Shaping a minibinder against a bacterial Activator of Hsp90 ATPase 1 family protein

The starting design is a helical minibinder of 90 residues, set against a bacterial protein of the Activator of Hsp90 ATPase 1 family, or possibly one domain of it.

Target: MSHFTATQFARSGVIRCDAAIEDVFPLLCPKREEEWVPGWECETIWSKSGYNEEGAIFRTRKPFGTELYWTTLRYDLPQKAIDFLIVAPHRYQFRFTIDLHVEREQALLLTFTHVFTSVSDEGNQFLAQYREEDFAERLKHLETLLNHHLKNITT

Starting design: DDDDEEKAALIFLLLYLFVKGGISIEDIENALRSAGFSEEQVEWVRRQASSPAIRDFIRWAYDEASSSGDSSDEEALVKISKFFKFFFLY

Predicted starting complex, target first:
Amino acid sequence: MSHFTATQFARSGVIRCDAAIEDVFPLLCPKREEEWVPGWECETIWSKSGYNEEGAIFRTRKPFGTELYWTTLRYDLPQKAIDFLIVAPHRYQFRFTIDLHVEREQALLLTFTHVFTSVSDEGNQFLAQYREEDFAERLKHLETLLNHHLKNITT
Amino acid sequence: DDDDEEKAALIFLLLYLFVKGGISIEDIENALRSAGFSEEQVEWVRRQASSPAIRDFIRWAYDEASSSGDSSDEEALVKISKFFKFFFLY
Repeated sequence: MSHFTATQFARSGVIRCDAAIEDVFPLLCPKREEEWVPGWECETIWSKSGYNEEGAIFRTRKPFGTELYWTTLRYDLPQKAIDFLIVAPHRYQFRFTIDLHVEREQALLLTFTHVFTSVSDEGNQFLAQYREEDFAERLKHLETLLNHHLKNITT
Repeated sequence: DDDDEEKAALIFLLLYLFVKGGISIEDIENALRSAGFSEEQVEWVRRQASSPAIRDFIRWAYDEASSSGDSSDEEALVKISKFFKFFFLY
């Protein structure tokens, strides 16, 4: 008799942007990441605007990796929050939240939080290989890319 | 794991050479097929050759590597490829 036992854990970190929230918030969109994340590909499955909005659905795939389905659960500039459910079919899913904090004019902090939950033994095996230092390095590189992009569009 | 890193490095090298005008898109596709990439992966790389994000990243990363000291194109490419892999593999 075999049983599936789910694994759940969180990763969190901060990205600093030298820009106003009005310039950054629209870029926090799986479709807009094609503009500033090298190699990123996104298909908009459902969205009235074609971009991020509550209820939007996107699909992304990495060249050697998993196809992911994104559902935007929250897209709230007044409350400075974005919330996604992201599903790797048959393996795992995660909640990806972005909380934005305005430090001062042209200084913005983005807190990225991922809460992973496996949905199969295969998912458990995949998530067991995901190290905390990989998350931290990814965020540092995203910070670099986002700030580079922001410089290009505000000059 | 190591095989994926080698494949990511090859992809980056080919895109770099393409952006700098040293090879054609056909050259990229042929090199990838010879290295055992699937047709889906080859098509993905072909699309990246037209990507503004890829072109901007390659140009910017090369300029950063070159301005950090007296370095060869090979040294710049090694530094850039490590940066690049985090977005294809992780």

Binder helices 1 and 3 gather around the target's loop residue F64, and helix 3 also reaches target G39 and E41. Helices 4 and 5 lie against the target's loop around P38 and its helix bearing H141, L145 and H148. All structures and outcomes here come from a prediction model, and real binding may differ. Each variant is compared with the reference, the best design so far.

Q: Binder F88, in helix 5, rests on target P63. What does F88Y do?

A: The variant ranks level with the reference, which stays. Tyrosine keeps P63 and adds target G39, while binder W44 gains a hydrogen bond to target E41. The ring probably does the same job with or without a hydroxyl.

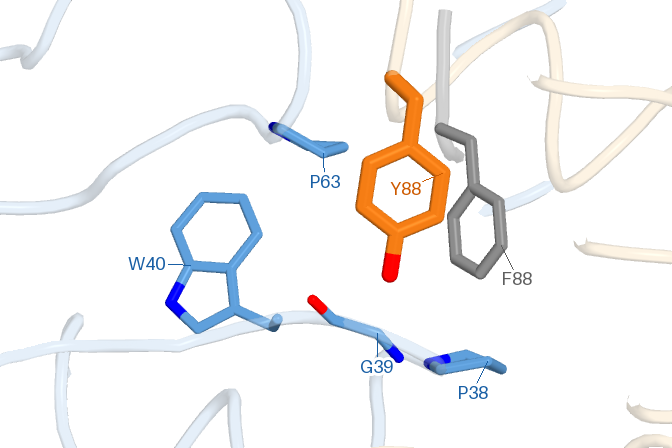
F88Y near target P38, G39, W40 and P63, with the old side chain gray, the new one orange and target residues blue. Dashes in these pictures mark polar contacts in a single prediction; the description keeps to bonds found in a majority of the models.

Q: Binder Q41, in helix 3, lies against target F64. How does Q41E fare?

A: The swap is predicted to be harmless but no help, and is set aside. Glutamate still touches F64, though binder F37 no longer does. Its shape, much like glutamine's, may matter more than its charge.

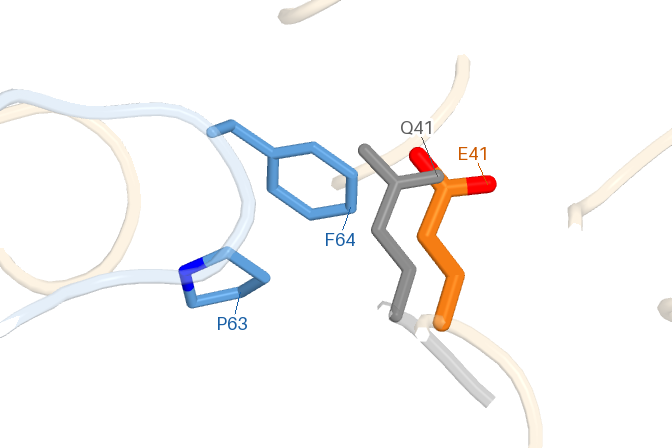
Q41E beside target P63 and F64.

Q: Binder Q48, also in helix 3, hydrogen-bonds to target E41. What follows from Q48L?

A: It ranks far worse and is dropped. The model cannot place this binder with confidence. Leucine's side chain cannot donate a hydrogen bond, so it plausibly leaves the target's carboxylate short of a partner.

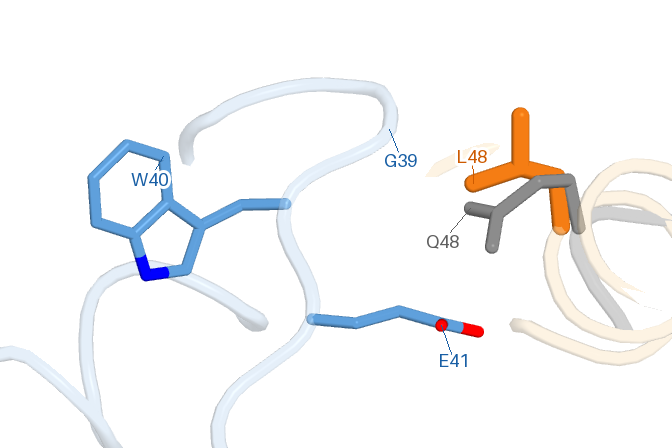
Q48L laid onto the earlier design's pose, near target G39, W40 and E41.

Q: In helix 5, binder F86 leans on target E137 and H141. What about F86R?

A: The ranking hardly moves, so F86 stays. Arginine forms salt bridges with target D134 and E137, and binder L89 reaches target P63. However, binder D56 loses its hydrogen bond to target H148, and binder F87 leaves target V37 and L142. Gains and losses may cancel.

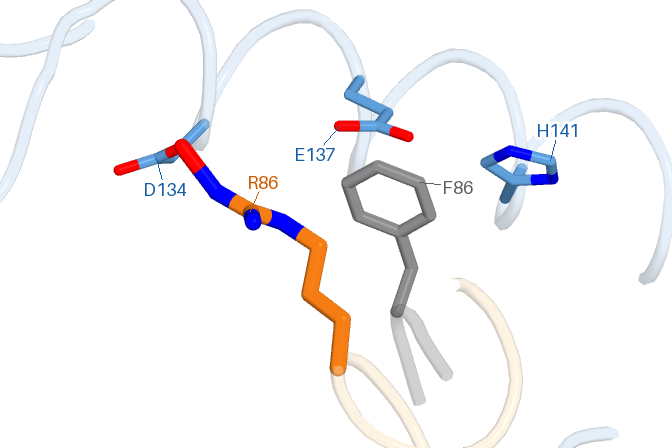
F86R with target D134, E137 and H141.

Q: Back at binder Q48, the hydrogen-bond partner of target E41, how does Q48F do?

A: This variant is inferior by the score and is discarded. Again no reliable pose emerges. Both an aliphatic and an aromatic replacement rank lower, suggesting that the position needs a polar group facing the glutamate.

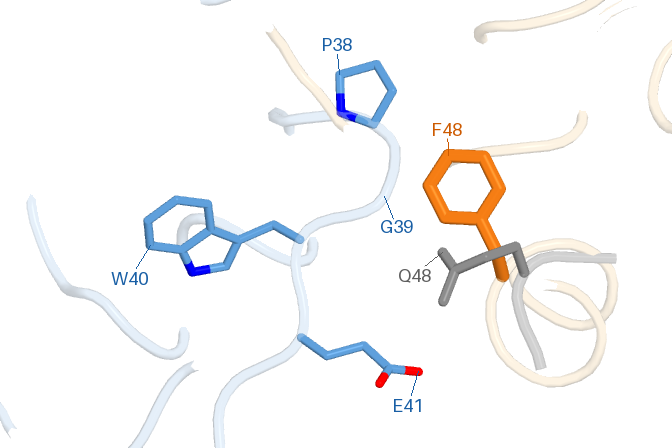
Q48F laid onto the earlier design's pose, near target P38, G39, W40 and E41.

Q: Binder Y90, at the chain's end, hydrogen-bonds through its backbone to target R138. What does Y90I bring?

A: It ranks neither higher nor lower, and the reference stands. Isoleucine rests against R138 in place of the hydrogen bond, so one modest contact apparently substitutes for another.

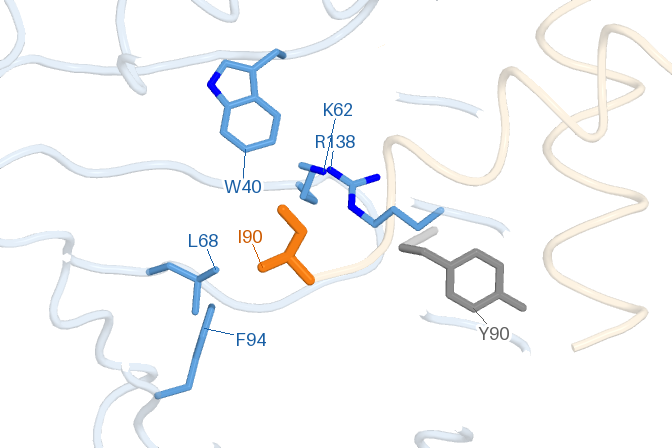
Y90I, with the old binder laid onto the new pose, near target W40, K62, L68, F94 and R138.

Q: Binder F88 sits on target P63. How does the larger ring of F88W compare?

A: It is computed to be neutral and is not kept. Tryptophan trades P63 for a hydrogen bond to the backbone of target P38. Binder W44 bonds to the backbone of target G39, binder F84 meets P38, and the backbone of binder F86 bonds to target R138, while binder D56 loses its bond to target H148. The site seems to accept various aromatic rings equally.

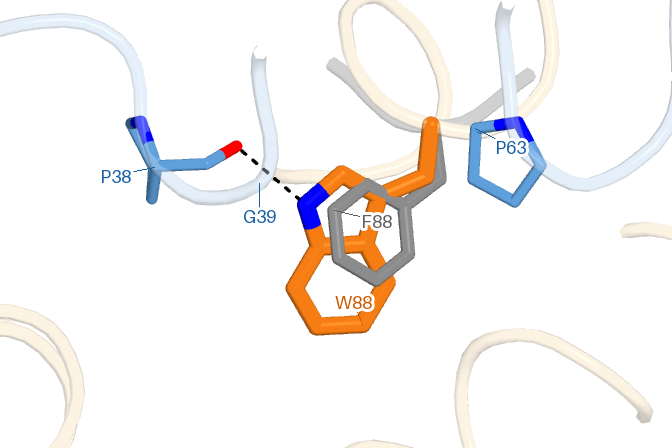
F88W beside target P38, G39 and P63.

Q: Binder D56, in helix 4, both touches and hydrogen-bonds to target H148. What happens with D56S?

A: The two designs are about equal by the score, so aspartate remains. Serine gives up the packing but keeps the hydrogen bond, suggesting that a negative charge is not required.

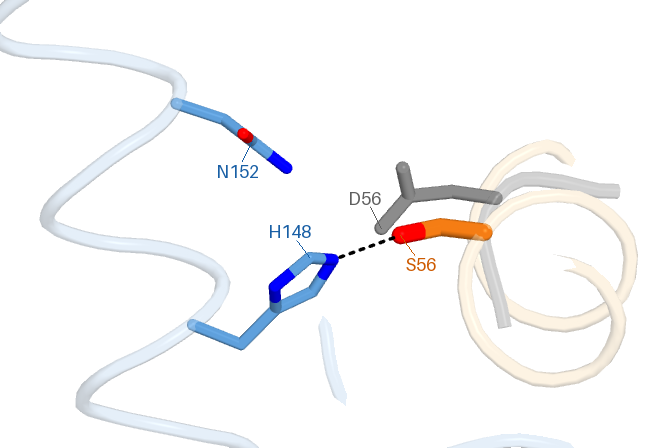
D56S with target H148 and N152.

Q: Binder I54, in helix 4, lies on target P38. Does I54L change anything?

A: Very little: it is predicted to be harmless, and the reference holds. Leucine covers the same proline, probably offering a similar nonpolar surface despite its different branching.

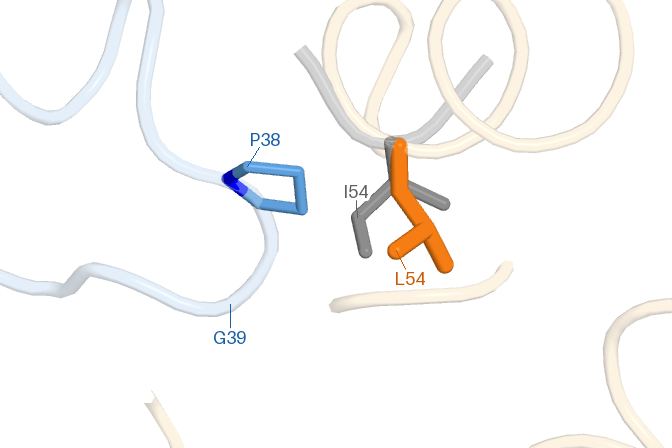
I54L next to target P38 and G39.

Q: Binder E40, in helix 3, only grazes target R61. How does E40Q rank?

A: It ranks about the same and is left behind. Glutamine finds no lasting partner, although binder F84 meets target P38 and the backbone of binder F86 bonds to target R138. The original contact was probably too marginal to be missed.

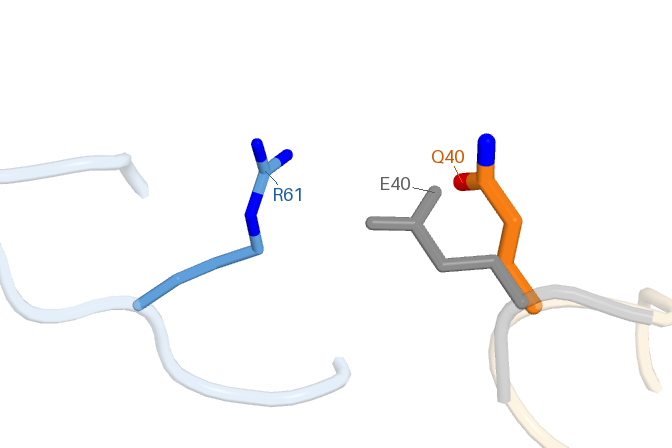
E40Q near target R61.

Q: Binder Y90 has its backbone hydrogen bond to target R138. What comes of Y90E?

A: The swap is computed to be neutral, so tyrosine stays. Glutamate merely brushes target K62 and R138, despite their opposite charge. Chain ends are often mobile, which may explain why such different side chains rank alike.

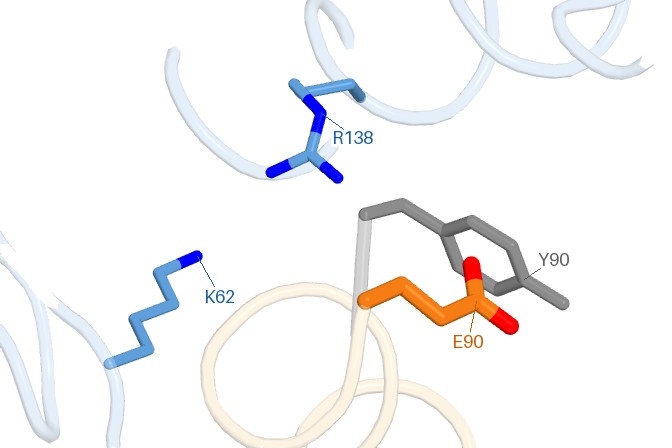
Y90E with target K62 and R138.

Q: Binder W60, in helix 4, covers target T144, L145 and H148. What does W60Q do?

A: It is predicted to be harmful and is rejected. Glutamine touches H148 and hydrogen-bonds to it, but loses T144 and L145. A new polar bond apparently cannot replace the broad cover that an indole ring gives this helix.

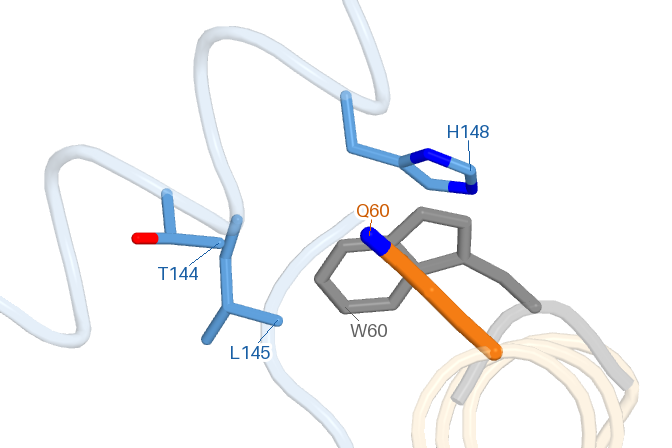
W60Q against target T144, L145 and H148.

Q: Binder F83, in helix 5, presses on target H141 and L145. How does F83I fare?

A: It ranks better and becomes the reference. Isoleucine keeps both partners. Binder W44 gains a hydrogen bond to target E41 and binder F86 reaches target R138, while binder I11 leaves target F64. The smaller side chain may let the helix settle more comfortably, though the contacts alone do not establish why.

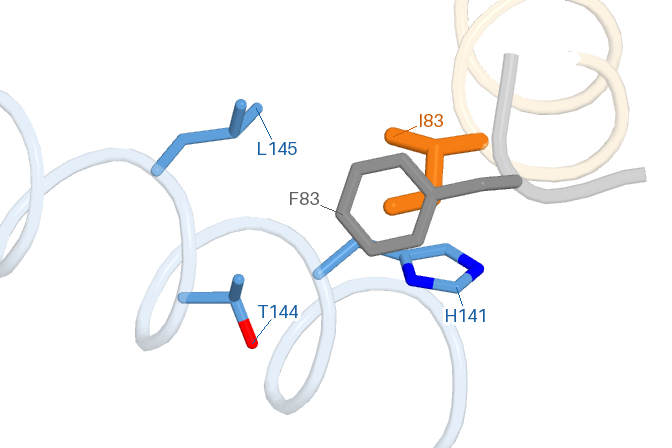
F83I near target H141, T144 and L145.

Q: Binder A8, in helix 1, has no consistent contact with the target. What is the effect of A8L?

A: The swap is computed to be unfavorable, so the F83I reference stays. Leucine reaches target F64, but binder W44 loses its bond to target E41 and binder A53 comes away from target E35. The added bulk may nudge the binder out of position.

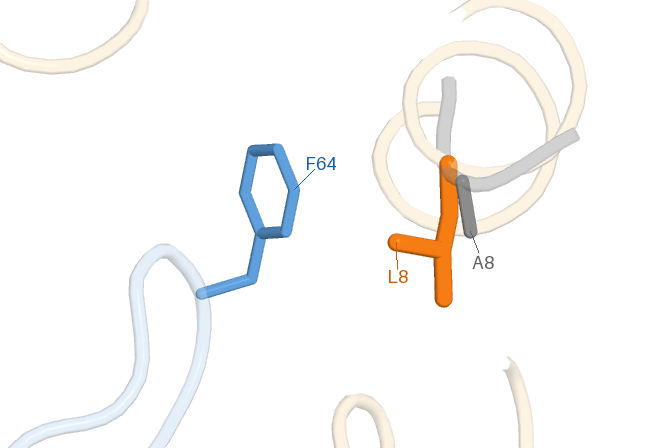
A8L beside target F64.

Q: Binder A53, in helix 4, touches target E35. How does A53V compare?

A: This variant is superior by the score, and the reference now carries F83I and A53V. Valine keeps E35 and adds target W36, probably filling space that alanine leaves open. The bond from binder W44 to target E41 disappears here too, so that loss alone is unlikely to explain the A8L result.

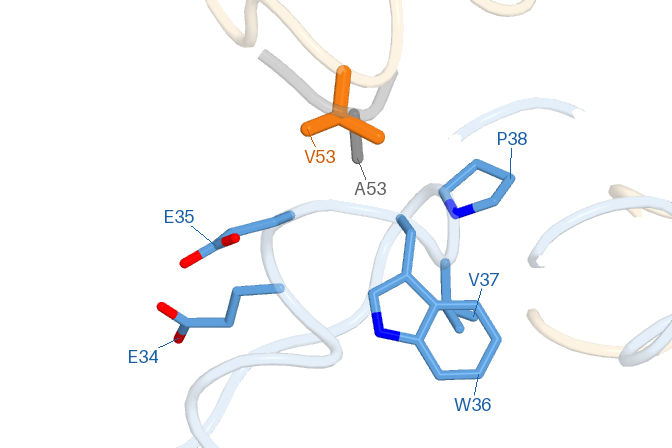
A53V alongside target E34, E35, W36, V37 and P38.

Q: In this reference, binder D56 hydrogen-bonds to target H148. What about D56T?

A: It ranks lower, and aspartate is retained. Threonine only skims target H148 and N152. Serine kept the bond in the earlier reference, so threonine's branching may misdirect its hydroxyl or strain the helix. The missing bond is probably not the whole reason, since F86R and F88W lose it without ranking worse.

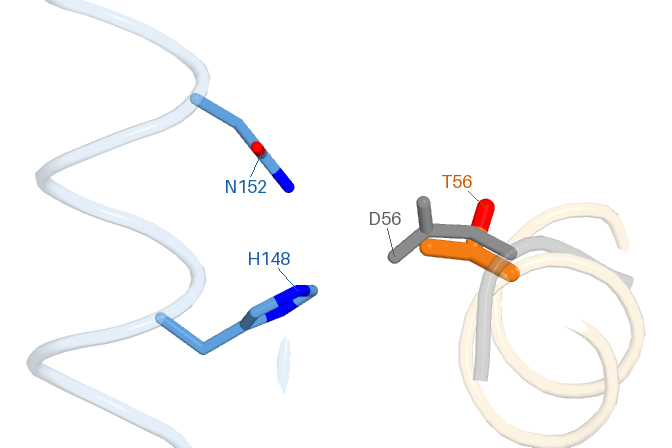
D56T with target H148 and N152.

Q: Binder W44, in helix 3, rests on target G39 and P63. What does W44Y do?

A: The swap is predicted to be helpful and joins the reference. Tyrosine keeps both contacts, adds target E41 and hydrogen-bonds to the backbone of G39. Binder A8, Q48 and F84 gain contact with target F64, G39 and P38 respectively, while binder Q41 and F88 come off F64. The slimmer ring with its polar tip may allow a closer fit against these loops.

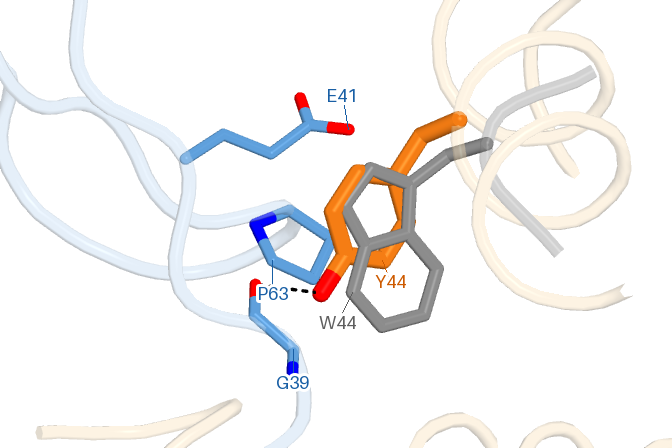
W44Y among target G39, E41 and P63.

The best design overall carries W44Y, A53V and F83I. It ranks far better than the start, and its interface is predicted with confidence.

Final design: DDDDEEKAALIFLLLYLFVKGGISIEDIENALRSAGFSEEQVEYVRRQASSPVIRDFIRWAYDEASSSGDSSDEEALVKISKIFKFFFLY

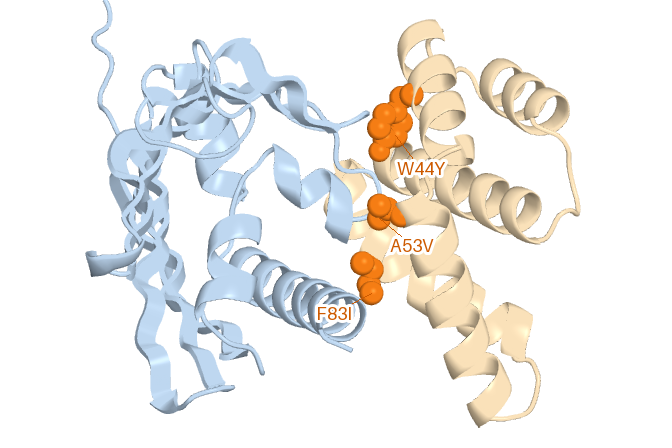
The whole final complex, with the target pale blue, the binder pale orange and the side chains that differ from the start as orange spheres.

For this target, the predictions favor nonpolar cover with a few well-placed polar groups. At the target's G39, E41 and P63, they favor tyrosine at binder position 44 and the hydrogen-bonding glutamine at 48, beside the salt bridge from binder R47. Along the target's helix from H141 to H148, they favor broad tryptophan at binder 60, compact isoleucine at 83, and aspartate at 56, where serine also served in the starting design. Near target E35, valine is preferred to alanine at binder 53.

Binder F57 and F87 span the target's P38 loop and that helix, and binder D4, K7, A8, I11, F37 and L89 surround target F64, though of these only A8 is tested. Binder positions 40, 41, 54, 86, 88 and 90 tolerate the swaps tried without gaining from them. The predictions argue against leucine or phenylalanine at binder 48, glutamine at 60, threonine at 56 and leucine at 8, and they show that an added contact can cost more than it brings.